A surface that mixes greasy and polar side chains poses a double problem: a binder must cover the hydrocarbon without stranding nearby charges and amides away from water. The site considered here, on a beta-ketoacyl synthase chain length factor from Gammaproteobacteria, was such a surface. It was largely helical, with leucine, isoleucine and valine lying among lysine, aspartate, asparagine and glutamine.

The target sequence was: APLAKLALNTAISSLDGRSADYIVWVSKYGDEAKTLNILQDVLNDQTPSPTQFSTSVHNAISGLYSILCQDDTPSTSLSCSWTEGLIEAYALLKSMPEIKRVLVVAYDEPLPNIYAEAINFPAYAMAAVVTL

The binder was a nanobody, which began as: QVQLVESGGGLVQAGDSLRVSCAGSGFTLRYFALGWFRQAPGKEREFVASISTDGTTDYADSVRGRFTISRDNAESMMYLQMNSLKPEDTAVYYCAAEILSDDPLTGPEDYNYWGQGTQVTVSS

Structure prediction before any mutation:
Amino acid sequence: APLAKLALNTAISSLDGRSADYIVWVSKYGDEAKTLNILQDVLNDQTPSPTQFSTSVHNAISGLYSILCQDDTPSTSLSCSWTEGLIEAYALLKSMPEIKRVLVVAYDEPLPNIYAEAINFPAYAMAAVVTL
Amino acid sequence: QVQLVESGGGLVQAGDSLRVSCAGSGFTLRYFALGWFRQAPGKEREFVASISTDGTTDYADSVRGRFTISRDNAESMMYLQMNSLKPEDTAVYYCAAEILSDDPLTGPEDYNYWGQGTQVTVSS
Repeated sequence: APLAKLALNTAISSLDGRSADYIVWVSKYGDEAKTLNILQDVLNDQTPSPTQFSTSVHNAISGLYSILCQDDTPSTSLSCSWTEGLIEAYALLKSMPEIKRVLVVAYDEPLPNIYAEAINFPAYAMAAVVTL
Repeated sequence: QVQLVESGGGLVQAGDSLRVSCAGSGFTLRYFALGWFRQAPGKEREFVASISTDGTTDYADSVRGRFTISRDNAESMMYLQMNSLKPEDTAVYYCAAEILSDDPLTGPEDYNYWGQGTQVTVSS
């Protein structure tokens, strides 16, 4: 789906050839079902585990990132705002000494047309590498 | 992380053949659409050839029948075989990549990842 592609491209670009120690994926209105469908298609080219697949529903974007970029950096997916994602990154940096660089990626798209006037914004993704 | 490096450019005579290569690293090539673009001095970067994730190809009219794009996902390589080269083919050739596209992508704005280019010069 276009939103997942945008989020992945934004994450890769923000790392600028370096790695993060942890990734926080944030989406308030994102369509995780479409992202999961892409992950399922990719996993079908690799003999997928039904148990692992079921467990990854809430982490579809992180699974897709790991496969596409050959990157098993630990990650968390949150249904929250950008600010809440930054708070999570700060907590990780303060509580886990091995974590020095946290990538936070936010991605969202507008709600369906029936709600367009209440929430009207272009689809977007943004990312930041957070350090202390 | 996502890195593309072109090689194989050089000076050849009109009518010769040349193969340029693009090595991908830091990503799983088979999930990316790939393309070749070229830029002559003073001109805009122009489409040459593209190949989708499922192997569907497209070519600029100026190179169709002379150039062949291919990919080797296992070796993380893309190639452009250039036959019957003409002086107007002289340019810096760039490889490009983009996530998860089943259609060949023909615009430079469709690609987010680019190599640094390799010079191809065709003398008469």

Numbering runs sequentially along each chain and follows no antibody scheme. Every structure and every effect on binding described here was computed, not measured.

At the start, the binder's CDR1 loop met target V42, D45, I67, L68 and Q70, while its CDR3 loop met a helix bearing target K5, L8, N9 and I12 and also reached L68. Each candidate carried changes to the reference, meaning the best design up to that point, and was compared with it.

## Candidate 1

T28->S and Y31->F, both in CDR1, left predicted binding about level. Serine kept threonine's hydrogen bonds to target Q70 and the backbone of I67, along with the main-chain bond to L68. Phenylalanine, lacking tyrosine's hydroxyl, still lay against target I67 and L68 but no longer reached V42. Elsewhere, binder F27 lost its backbone bond to target Q70, and binder L100 left target L68. The retained hydroxyl at 28 and ring at 31 apparently sufficed in this setting. The reference stayed as it was.

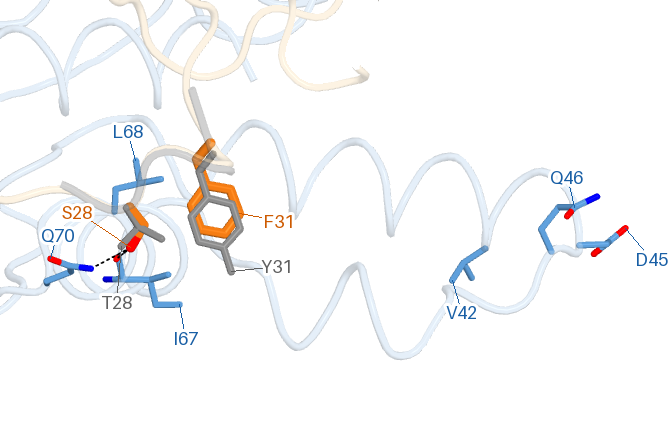
Y31->F and T28->S near target V42, I67, L68 and Q70, with old side chains in gray, new ones in orange and target residues in blue. In every panel, a dashed line is a polar contact in that particular model; the discussion ignores those that don't recur across predictions.

## Candidate 2

With Y31->M in CDR1 and I99->Q in CDR3, the design came out far behind in the prediction. Binder Y31 had covered target V42, I67 and L68, while binder I99 had rested against target L8 and N9, its backbone bonded to K5. The candidate had no reliable placement, so its contacts were unknown. Trading a flat ring for a flexible chain, or hydrocarbon for an amide, could each have loosened the fit. Neither change was kept.

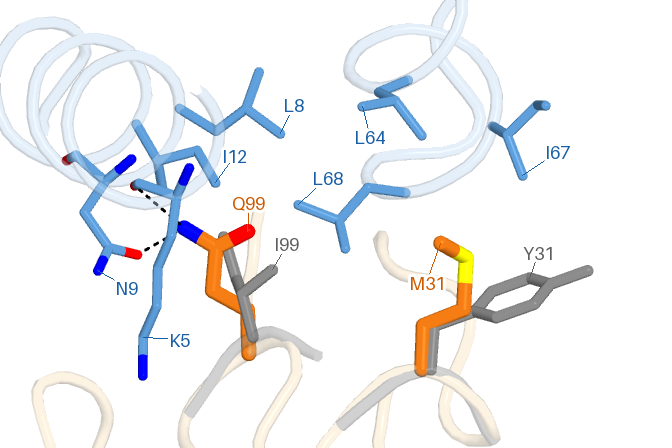
I99->Q and Y31->M, shown with target K5, L8, N9, I67 and L68.

## Candidate 3

E98->N and I99->R, neighbors in CDR3, were predicted to weaken binding greatly. Binder E98 had touched target K5 and hydrogen-bonded to N9, but no trustworthy arrangement emerged for the new pair. Together the changes removed a negative charge and added a positive one near target K5, so repulsion was a plausible cause, as was the loss of isoleucine beside target L8. The reference was retained.

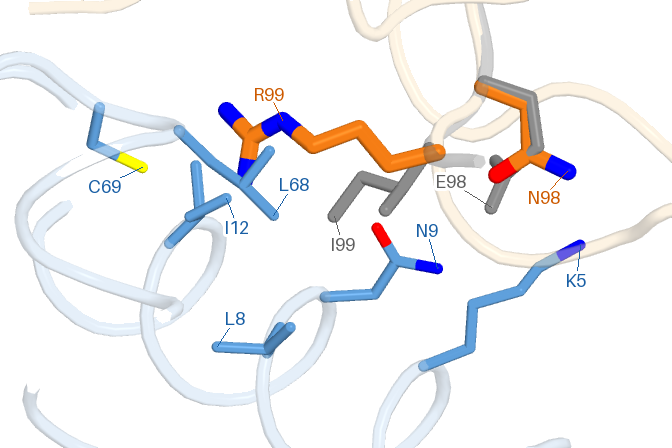
I99->R and E98->N, overlaid on the reference's pose, near target K5, L8, N9 and I12.

## Candidate 4

Y31->W, I99->L and the CDR3 change Y113->N produced a poorer predicted binder. Binder Y113 had lain against target N9 and I12 and hydrogen-bonded to N9. Asparagine offered much less surface for that job, tryptophan enlarged the ring that had faced target V42 and L68, and leucine moved the branch point beside target L8. With the binding geometry uncertain, the loss could not be assigned to any one change, and all were dropped.

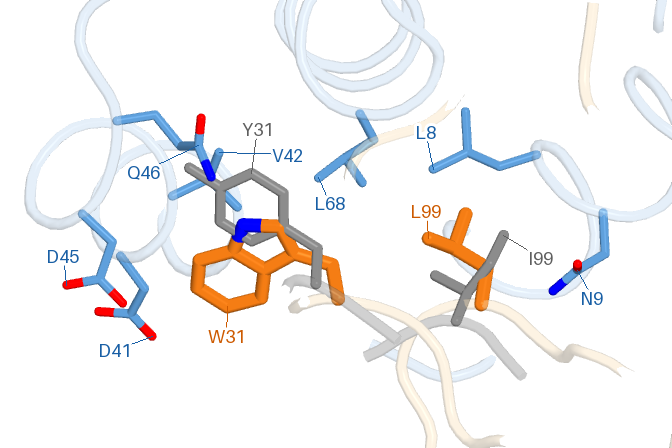
Y31->W and I99->L among target L8, N9, V42, D45 and L68.

## Candidate 5

T28->I in CDR1 and S101->D in CDR3 came out ahead in the prediction. Isoleucine gave up threonine's side-chain hydrogen bonds, kept the main-chain bond to target L68, and nestled against target Q46, I67, L68 and Q70. Binder S101 had had no lasting partner, whereas aspartate formed a salt bridge with target K5. Binder Y31 also gained a hydrogen bond to target D45, while binder I99 drew away from target N9.

Both broader nonpolar contact and the new charge pair could have contributed, and this comparison did not separate them. The candidate became the reference.

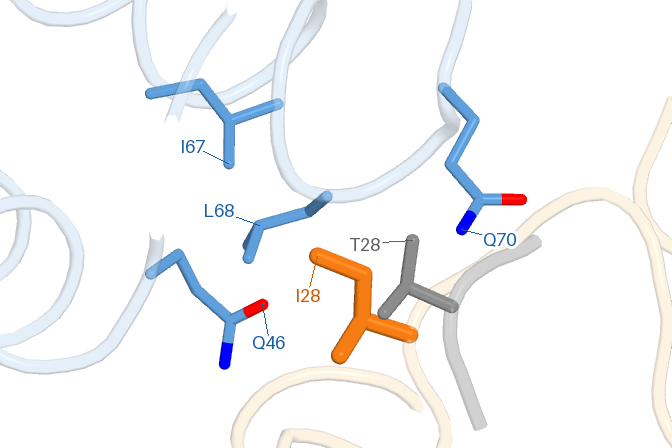
T28->I beside target Q46, I67, L68 and Q70.

## Candidate 6

Combining Y31->L, I99->L and the CDR2 change S52->T was expected to hurt considerably. In the reference, binder Y31 touched target V42, Q46 and L68 and bonded to D45, binder I99 touched target K5, L8 and L68, and binder S52 had no regular contact. The candidate could not be placed with confidence. Both leucines preserved nonpolar character, which suggested that greasiness alone was insufficient, although an indirect effect from position 52 remained possible. The reference stood.

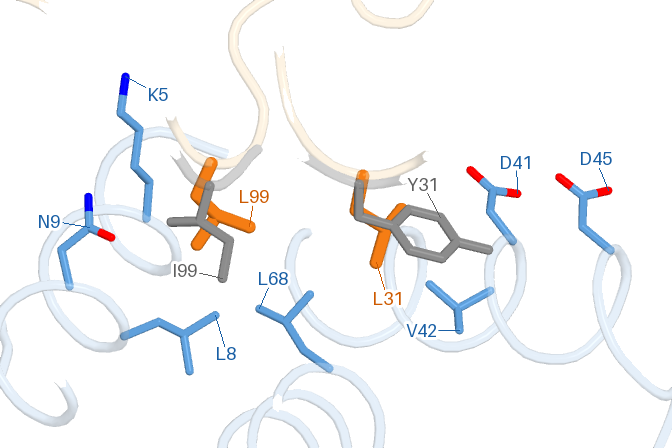
I99->L and Y31->L with target K5, L8, V42, D45 and L68.

## Candidate 7

The CDR1 pair F27->P and Y31->I gave a much poorer predicted binder. Binder F27 had hydrogen-bonded to target Q70 through its backbone, and proline both restricts the backbone and removes its amide hydrogen. Isoleucine at 31 could supply neither tyrosine's flat face nor its bond to target D45. Either might have mattered, but there was no dependable model of the complex to inspect. The pair was discarded.

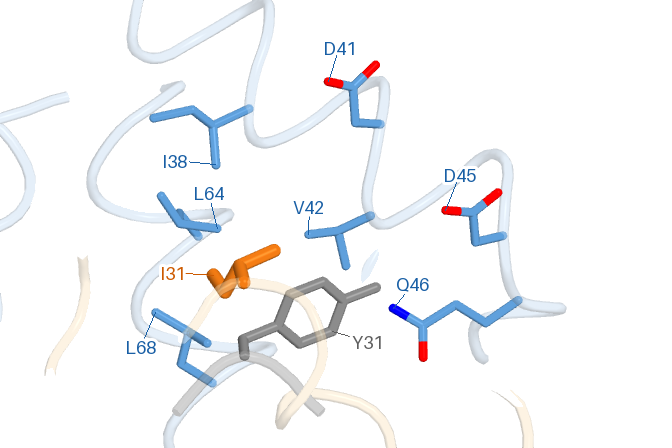
Y31->I near target V42, D45, Q46 and L68.

## Candidate 8

D54->K and T57->I in CDR2, together with T106->P in CDR3, were predicted to strengthen binding. None of these positions made sustained contact with the target before or after, and the only difference noted at the interface was the loss of a salt bridge between binder E98 and target K5. The contacts therefore did not explain the gain. Altered overall charge or a stiffer CDR3 was conceivable but untested. All three changes passed into the new reference.

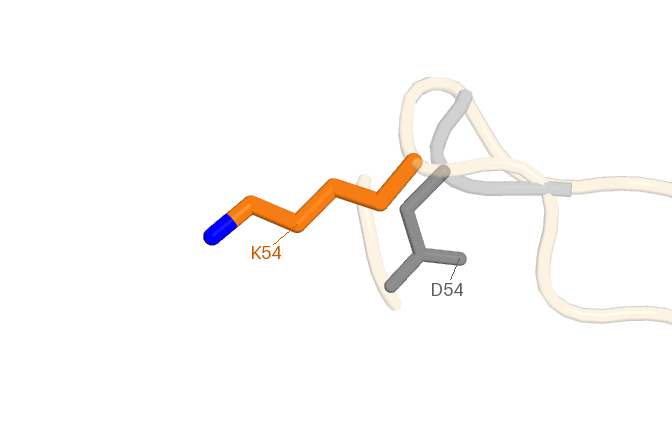
D54->K, with no target residue close enough to be drawn.

## Candidate 9

G26->P in CDR1, with I99->P and D101->Y in CDR3, fell far behind in the prediction. Binder G26 had only grazed target L68, C69 and Q70, but glycine permits backbone angles that proline cannot adopt. The second proline replaced a side chain lying against target K5, L8 and L68, and tyrosine removed the charge that had paired with K5. Any of these could have disrupted recognition, and no convincing bound arrangement was found. None was carried forward.

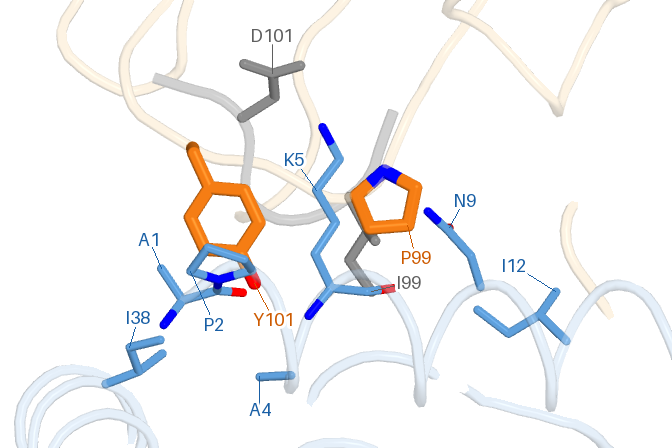
I99->P and D101->Y, superimposed on the reference's pose, near target A4, K5, N9 and I12.

## Candidate 10

A large drop in predicted binding followed G26->V and Y31->Q in CDR1 with L100->T in CDR3. Binder Y31 had been hydrogen-bonded to both target D45 and Q46, and binder L100 had leaned on target I38 and L68. Glutamine and threonine may have been too polar to cover the surrounding hydrocarbon, while valine may have strained the loop at 26. The candidate's position on the target was too uncertain to tell, and the reference was unchanged.

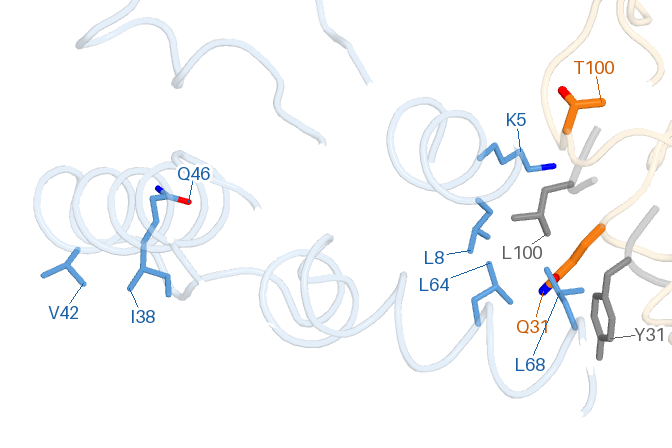
Y31->Q and L100->T with target I38, V42, Q46 and L68.

## Candidate 11

Y31->E alone was predicted to weaken binding sharply. Of tyrosine's partners, target V42, D45, Q46 and L68, glutamate kept only L68. Binder I99 gained contact with target I12, and binder L100 with target A4 and K5, but binder Q1, V2 and I28 lost target G17, I12 and Q46, respectively. A carboxylate probably suited this spot poorly because it covered little hydrocarbon and brought a like charge toward target D45. Tyrosine was kept.

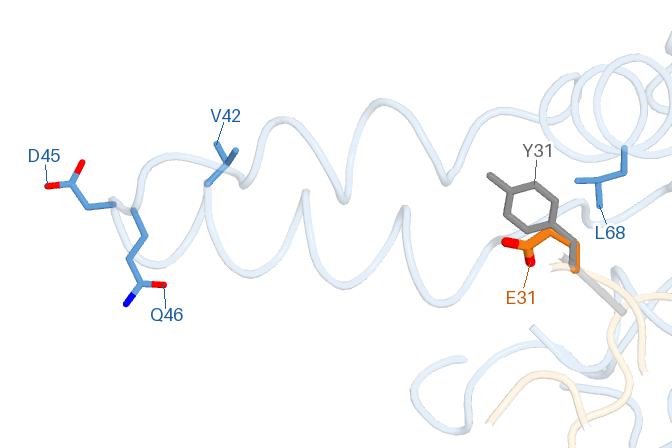
Y31->E beside target V42, D45, Q46 and L68.

## Candidate 12

Y31->L, this time by itself, was expected to hurt badly. Leucine still touched target V42 and L68 but lost the contact with Q46 and the hydrogen bonds to D45 and Q46. Binder F27 lost its bond to target Q70, binder I28 loosened from target L68, and binder I99 shifted from target K5 to N9.

Since phenylalanine had been tolerated in candidate 1, albeit with another change and an earlier reference, the missing hydroxyl was probably not the whole explanation. The ring's shape and reach seemed to matter. The reference again kept tyrosine.

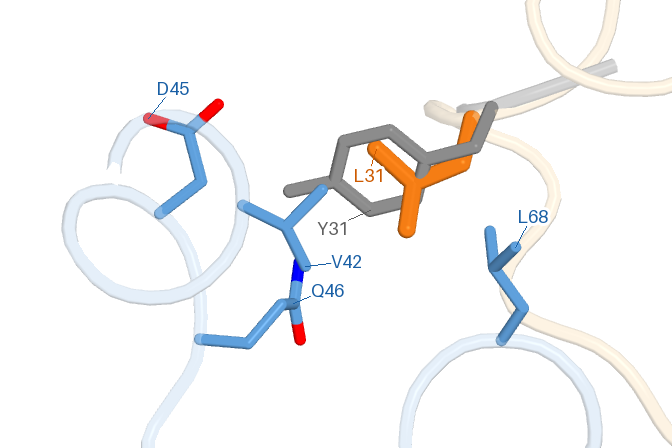
Y31->L facing target V42, D45, Q46 and L68.

## Candidate 13

Y113->L in CDR3 yielded a better predicted binder. Leucine surrendered tyrosine's contact and hydrogen bond with target N9 but stayed against I12. Around it, binder F32 reached target I12, binder V2 moved from target I12 to C69, and binder E98 settled against target N9, while binder I99 left target K5. A smaller, still nonpolar side chain may have let its neighbors fit more closely, outweighing the lost bond. This candidate became the reference.

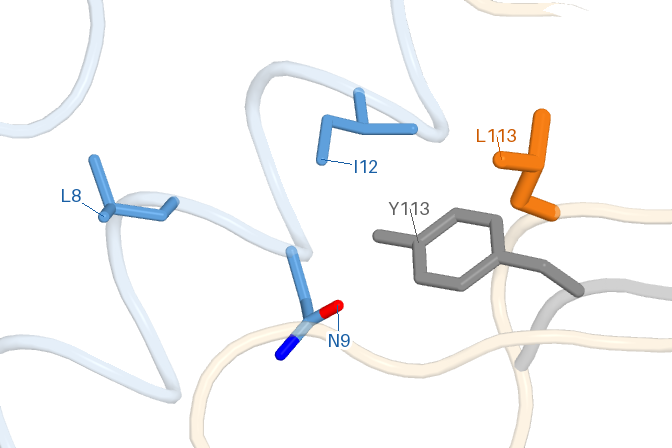
Y113->L next to target L8, N9 and I12.

## Candidate 14

I28->T, restoring the original CDR1 residue, came out far behind in the prediction. Threonine recovered its hydrogen bonds to target Q70 and the I67 backbone and still met L68, but it lacked isoleucine's broad fit across Q46, I67 and Q70. Binder E98 regained its salt bridge with target K5, yet both E98 and binder I99 lost contacts with target N9.

This isolated one change from candidate 5 and suggested that nonpolar coverage at 28 was worth more than side-chain hydrogen bonds, which must compete with water. Isoleucine stayed.

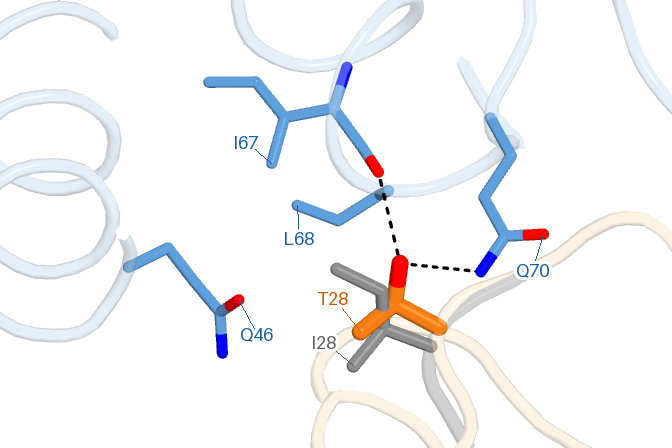
I28->T among target Q46, I67, L68 and Q70.

## Candidate 15

L100->Y in CDR3 made a far poorer predicted binder. Leucine had sat among target A4, I38 and L68, all nonpolar, and with tyrosine no credible placement was obtained. The longer, rigid ring and its hydroxyl may not have fitted that space, though there were no new contacts to confirm this. The change was rejected.

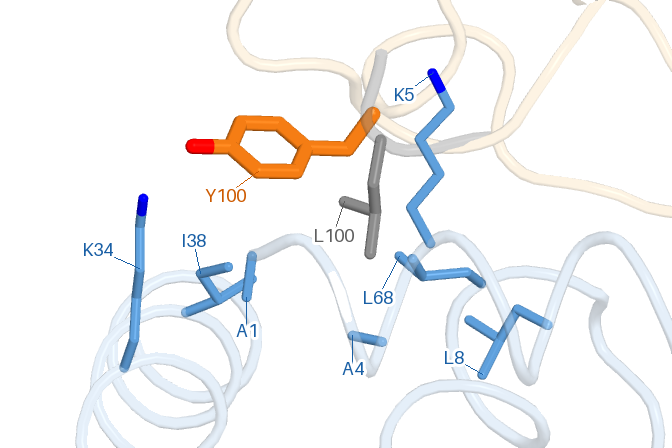
L100->Y near target A4, L8, I38 and L68.

## The resulting design

The best design was candidate 13, carrying T28->I, D54->K, T57->I, S101->D, T106->P and Y113->L. It was a far better predicted binder than the starting nanobody, and its interface was modeled with confidence.

Its sequence was: QVQLVESGGGLVQAGDSLRVSCAGSGFILRYFALGWFRQAPGKEREFVASISTKGTIDYADSVRGRFTISRDNAESMMYLQMNSLKPEDTAVYYCAAEILDDDPLPGPEDYNLWGQGTQVTVSS

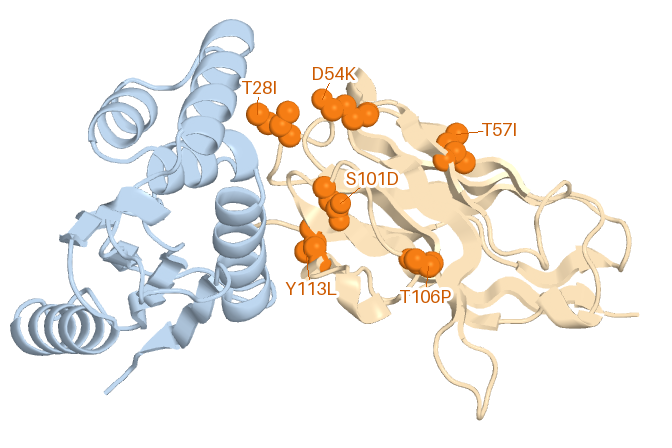
The whole final complex, with the target in pale blue, the binder in pale orange and side chains that differ from the start as orange spheres.

The predictions favored well-fitted nonpolar cover around target L68. The clearest preferences were for isoleucine over threonine at binder 28, tyrosine at binder 31 spanning target V42, D45, Q46 and L68, and leucine over tyrosine at binder 100. Against target I12, they also favored leucine over tyrosine at binder 113. Binder I99 joined the two regions by touching target L8, I12 and L68, and every candidate replacing it fell behind, though always with other changes present.

The favored design also paired charges, binder R30 with target D45 and binder D101 with target K5, and hydrogen-bonded binder E98 to target N9, although none of these residues was tested alone. The predictions argued against acidic or aliphatic replacements at 31, a large ring at 100 and, less conclusively, prolines at 26, 27 or 99. Above all, they favored a side chain's fit to this surface over its capacity for an extra hydrogen bond.